# Fitting a helical minibinder to a DUF397 protein

The starting design is a 94-residue minibinder that lays its third and fourth helices against a DUF397 domain-containing protein from Actinomycetes. Helix 3 meets a largely hydrophobic surface, while helix 4 runs along strands and an acidic loop. Structures and outcomes here are all computed, with each effect judged from a predicted complex and nothing measured.

Target sequence: MMSPNRPELTAFTNWHKATVSADDNACVEVATDATGWTAVRDSTDPTGPVLMFTPKEWSAFLDGARKGEFNL

Starting design: GIEELARLLERRVRERESYESIERVIRRIAREPRRFEHVFPGEVAEIRFVLKVLLSAVGSGDDEQARNALALLRQLLARHRRGVRRYLRAVASQ

Modelled complex:
């Protein structure tokens, strides 16, 4: 089954602060659309660049971060 | 520094350089994690996440995501840099 094209930005309406590392210095917001995509943006710039992930991509990034696979 | 690496990554993404070339730059950043954390306390996790997104997007040929990840990375670096400058200025005036 093929993934759909990226949703329109207006499909993301439930923006809330989150950290990808679970620390208290949240600098990004996340939102989901009706089909399960996750969007991420700078919490101080709602008009700025937005990253979008399928549910599978988002789950993979969270799993990799927990396991330390992307230690920089 | 980190700003120089961000500019290098932006140029290589804009010029559609190979995944291998961009990965080499990412690996250099990864070899100096304490220098990275020294410059960007408190935002290192978000910066690392966006770097992972950039690497994945370049590897899959997702040019739109790569451009957005690089733009977000530049925003985070700029914000963090201003905070560090403000802190150092405050310390110097004591």

Replacements are always in the binder, and target residues are marked as such. Each design is built from, and compared with, the incumbent, the best design so far.

## The borders of the interface

Q: E43 rests against target C27, and D62 forms a salt bridge with target R6. What do E43D and D62T do together?

A: The design is a poorer predicted binder, with no reliable placement on the target. Losing the charge pair may matter, but the two replacements cannot be separated.

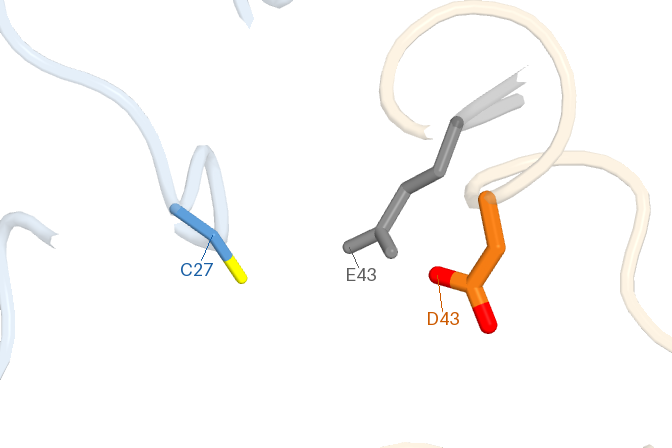
E43D beside target C27, with the old side chain gray, the new one orange and the target blue. Dashes in these pictures mark polar contacts in a single prediction; some don't hold up in repeat predictions, and the text doesn't count them.

Q: A71 lies against target P49. What happens with A71F?

A: The modelled interaction gets weaker, and the binder's position becomes uncertain. There may be too little room here for a ring.

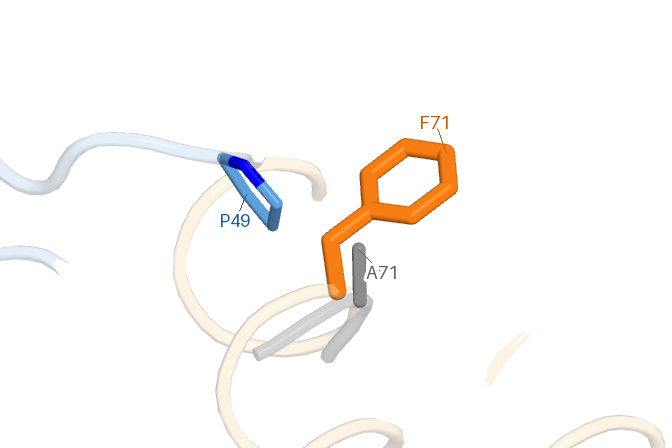
A71F near target P49, with the variant laid onto the earlier pose.

Q: Q75 hydrogen-bonds to target D42 and D45 and touches target P49. How does Q75E fare?

A: It is predicted to weaken binding, and no dependable pose emerges. Glutamate probably repels the two aspartates, to which glutamine could donate hydrogen bonds.

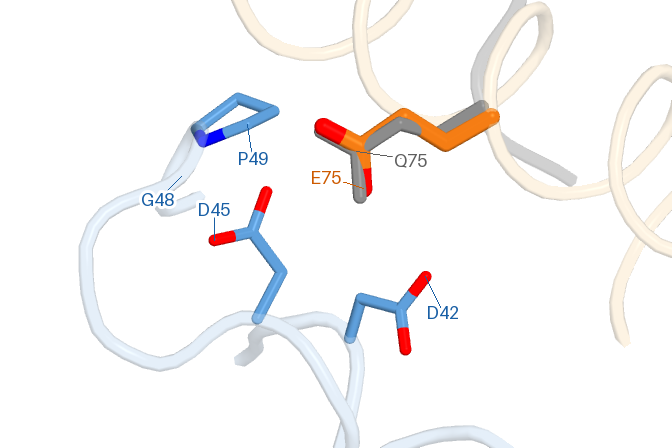
Q75E with target D42, D45 and P49.

Q: E43 touches target C27, and L51 touches target L72. What about E43L with L51R?

A: Predicted binding is about the same. Neither new side chain keeps a steady contact, suggesting that the old contacts contribute little. The starting design remains the incumbent.

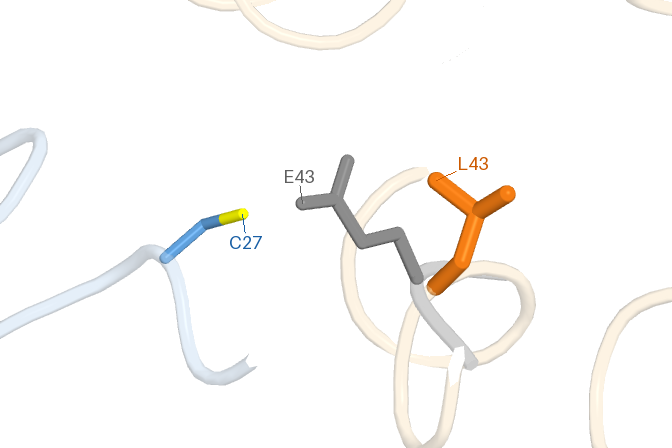
E43L beside target C27.

## Helix 3 and the target's strands

Q: F49 sits among target V20, F53, W58 and F61, while Q65 touches target L51 and hydrogen-bonds to the backbone of target M52. What follows from F49V and Q65F?

A: The modelled interaction weakens, and the complex cannot be placed with confidence. Valine may underfill the aromatic pocket, though Q65F could also be responsible.

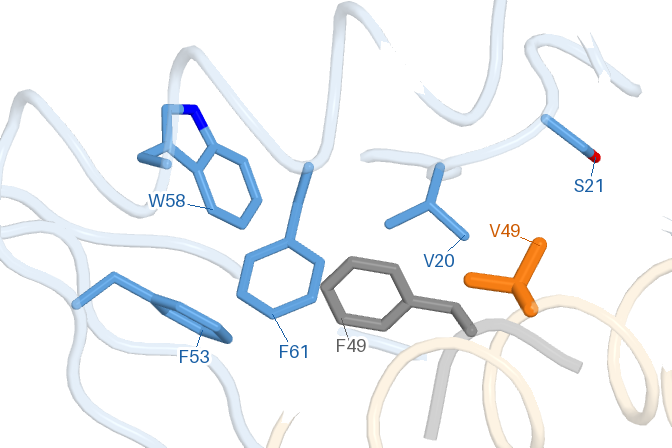
F49V among target V20, F53, W58 and F61, with the variant laid onto the earlier pose.

Q: E46 lies against target C27 and V28, and Q65 bonds to the target M52 backbone. What do E46F and Q65N bring?

A: This design is a better predicted binder and becomes the incumbent. F46 keeps the old contacts and reaches target D42, while N65 preserves the backbone bond. Binder E64 now touches target R6, as D62 loses its salt bridge. Exchanging an acid for a hydrophobic ring beside a valine and an aspartate plausibly helps, but neither replacement is tested alone.

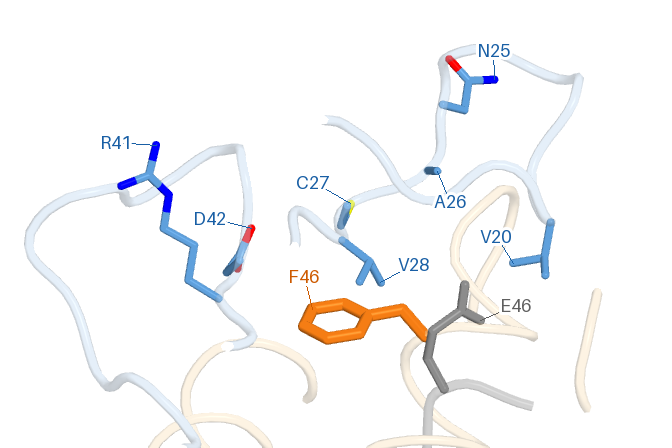
E46F with target C27, V28 and D42.

Q: I26, on helix 2, has no steady target contact, and binder L72 covers target P49 and L51. How do I26M and L72T do?

A: The pair is predicted to weaken binding. M26 makes no lasting contact either, and T72 only grazes target P49. Lost hydrophobic cover at position 72 is the likelier cause.

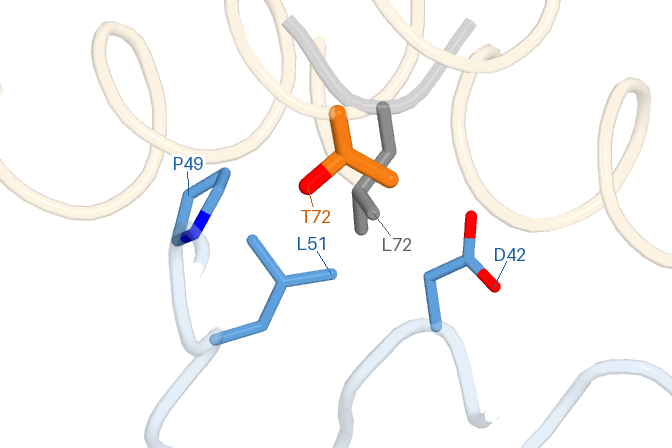
L72T near target D42, P49 and L51.

Q: K52 leans on target F61 and F70. What is the effect of K52I?

A: The modelled interaction gets stronger, and I52 is carried forward. It touches only target F70, so the contacts do not explain the gain. An uncharged side chain may simply suit these aromatic surroundings.

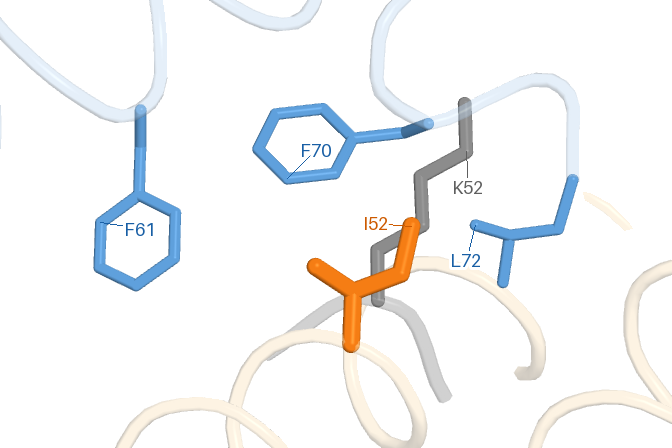
K52I with target F61, F70 and L72.

Q: F46 contacts target V28 and D42, and N65 hydrogen-bonds to target R6 and the target M52 backbone. What comes of F46H with N65S?

A: The design is a much poorer predicted binder, without a trustworthy pose. Histidine may be too polar, serine may be too short to reach the backbone, or both.

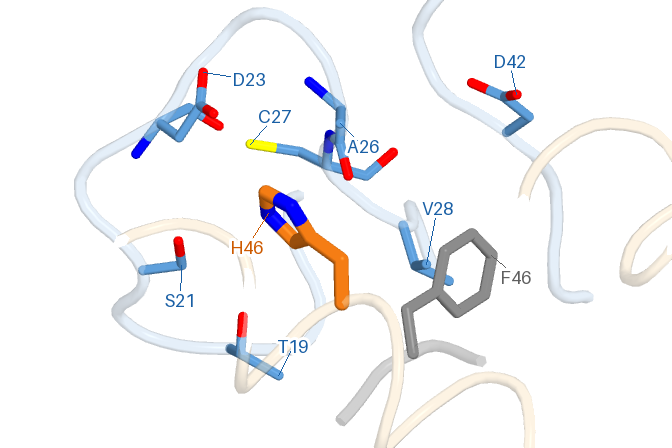
F46H near target C27, V28 and D42.

Q: A30 has no steady target contact, and F46 lies on target V28 and D42. What about A30P with F46L?

A: Predicted binding hardly changes, so the incumbent stays. P30 makes no steady contact, and L46 meets target A26 and V28. Elsewhere, binder I26 and R27 engage the target's tail, while F49 slips off target F53. Position 46 may need hydrophobicity more than a ring.

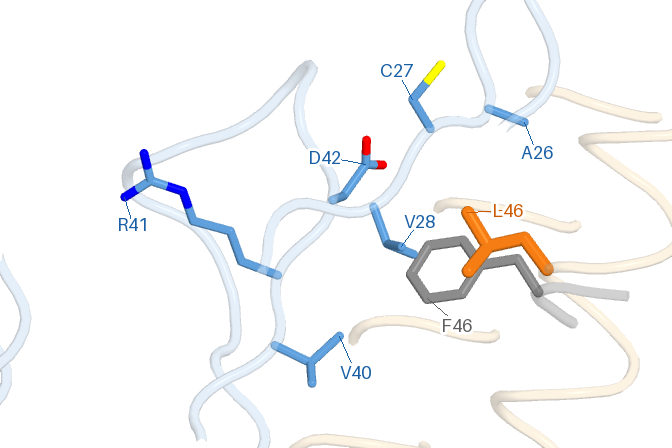
F46L with target A26, V28 and D42.

## The acidic loop and the aromatic pocket

Q: P33 has no steady target contact, while Q75 hydrogen-bonds to target D45 and touches target P49. What do P33A and Q75K do?

A: They are predicted to strengthen binding, and both join the incumbent. K75 forms a salt bridge with target D45, and A33 makes no steady contact. Binder I26 and R27 engage target L72 and N71 respectively, and I52 reaches target F61. Charge complementarity fits the earlier Q75E result, although removing a proline from helix 2 could also contribute.

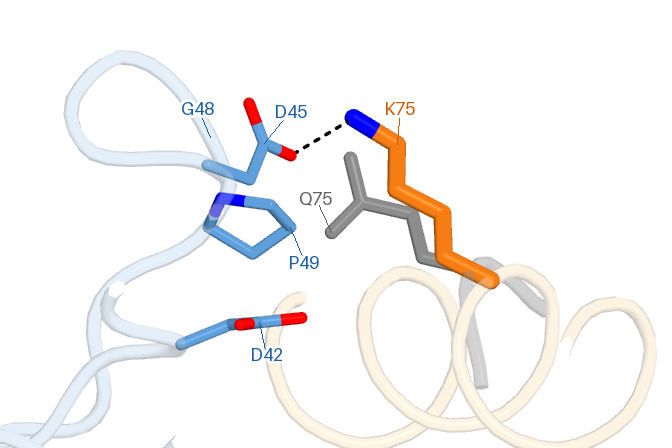
Q75K with target D42, D45 and P49.

Q: I52 touches target F61, F70 and L72, and binder L72 rests on target P49 and L51. How do I52M and L72W fare?

A: The modelled interaction gets far weaker. M52 keeps the same partners, while W72 adds target V40, R41 and D42. Broader contact is evidently not enough: tryptophan may crowd the site, though methionine may share the blame.

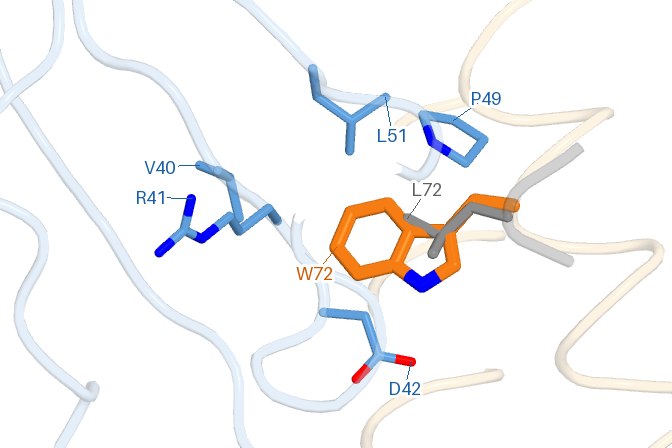
L72W among target V40, R41, D42, P49 and L51.

Q: F49 now nestles against target V40, W58 and F61. What does F49H do?

A: It is predicted to weaken binding sharply. H49 retains only a faint contact with target F61. This lone replacement suggests that the pocket needs a large nonpolar side chain, consistent with the design containing F49V.

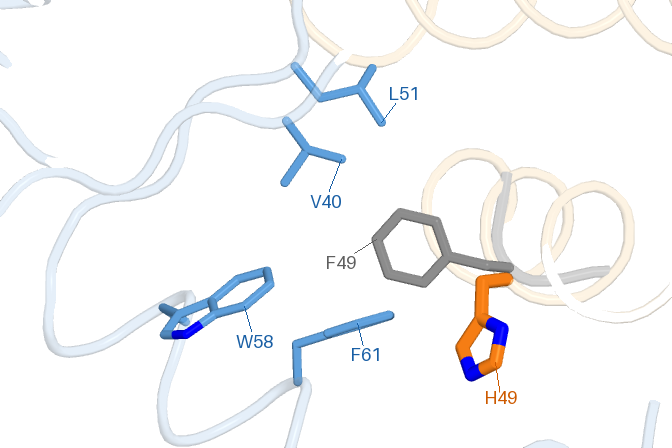
F49H with target V40, W58 and F61.

## The start of helix 4 and the target's tail

Q: E64 lies against target R6. What happens with E64Y?

A: The design is a better predicted binder and takes over as incumbent. Y64 keeps the target R6 contact, touches target M52 and hydrogen-bonds to the target V50 backbone. Binder N65 and N68 lose hydrogen bonds to target R6 and V50 respectively. A ring that covers methionine while offering a hydrogen-bond donor probably outweighs those losses.

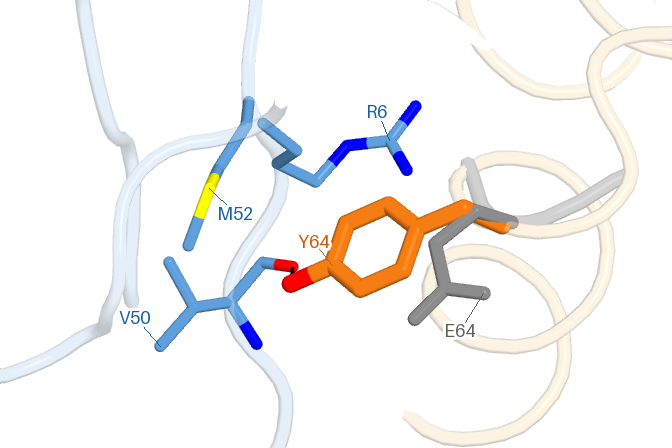
E64Y with target R6, V50 and M52.

Q: N65 hydrogen-bonds to the target M52 backbone. How does N65F compare?

A: The modelled interaction gets weaker. F65 touches target L51, M52, F53 and E57, but cannot make the side-chain hydrogen bond. That bond, which both glutamine and asparagine supply, appears to matter more than extra packing.

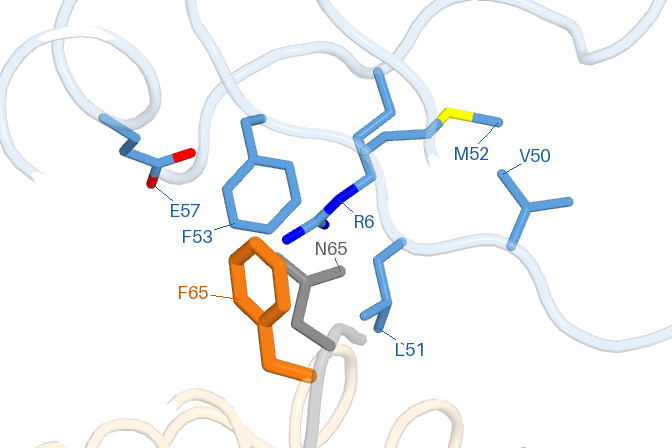
N65F among target L51, M52, F53 and E57.

Q: I26 touches target L72, the last residue of that chain. What does I26S do?

A: Predicted binding stays roughly level, and the incumbent is kept. S26 just brushes that leucine, while binder N68 regains its bond to the target V50 backbone. The tail contact at position 26 looks dispensable.

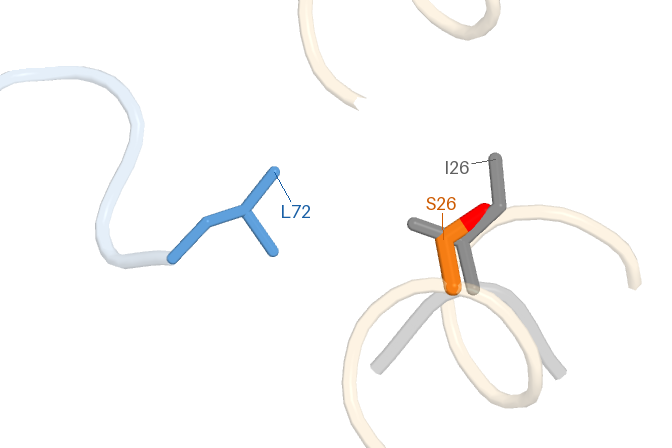
I26S beside target L72.

Q: Y64 contacts target R6 and M52 and bonds to the target V50 backbone. What about Y64W?

A: The design is about as good a predicted binder, and Y64 stays. W64 reproduces all these interactions, and binder N68 again bonds to target V50. Either ring seems able to provide both a broad face and a donor.

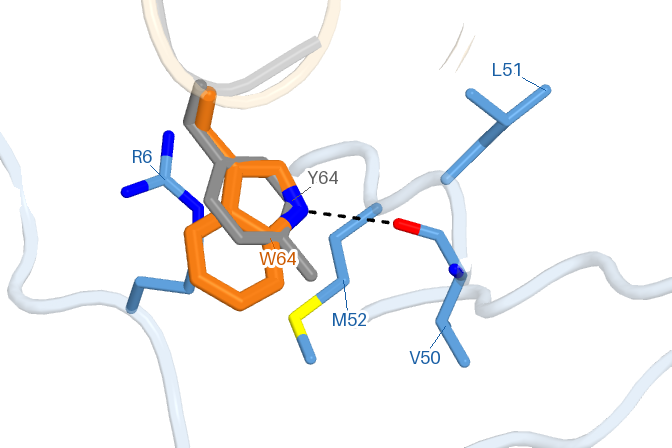
Y64W with target R6, V50 and M52.

## The whole interface

The best design carries P33A, E46F, K52I, E64Y, Q65N and Q75K. It is a far better predicted binder than the start, with a confidently modelled interface.

Final design: GIEELARLLERRVRERESYESIERVIRRIAREARRFEHVFPGEVAFIRFVLIVLLSAVGSGDDYNARNALALLRKLLARHRRGVRRYLRAVASQ

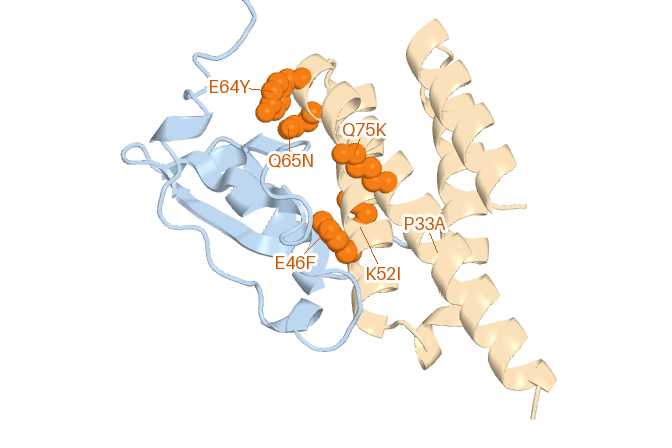
The final complex, with the target pale blue, the binder pale orange and side chains that differ from the start as orange spheres.

The predictions favor a hydrophobic face on helix 3: phenylalanine at 49 against target V40, W58 and F61, isoleucine at 52 beside target F61 and F70, and phenylalanine or perhaps leucine at 46 over target V28.

On helix 4, they favor tyrosine or tryptophan at 64 and an amide at 65, both bonding to the target's backbone. Alanine at 71 and leucine at 72 suit the surface around target P49. Positive charge complements the acidic patch, with K75 pairing with target D45 and the untested R79 with target D42.

They argue against an acid at 75, histidine at 49, and phenylalanine at 65 or 71. Valine at 49, histidine at 46, serine at 65, and threonine or tryptophan at 72 also look unfavorable, though each appears only alongside another replacement.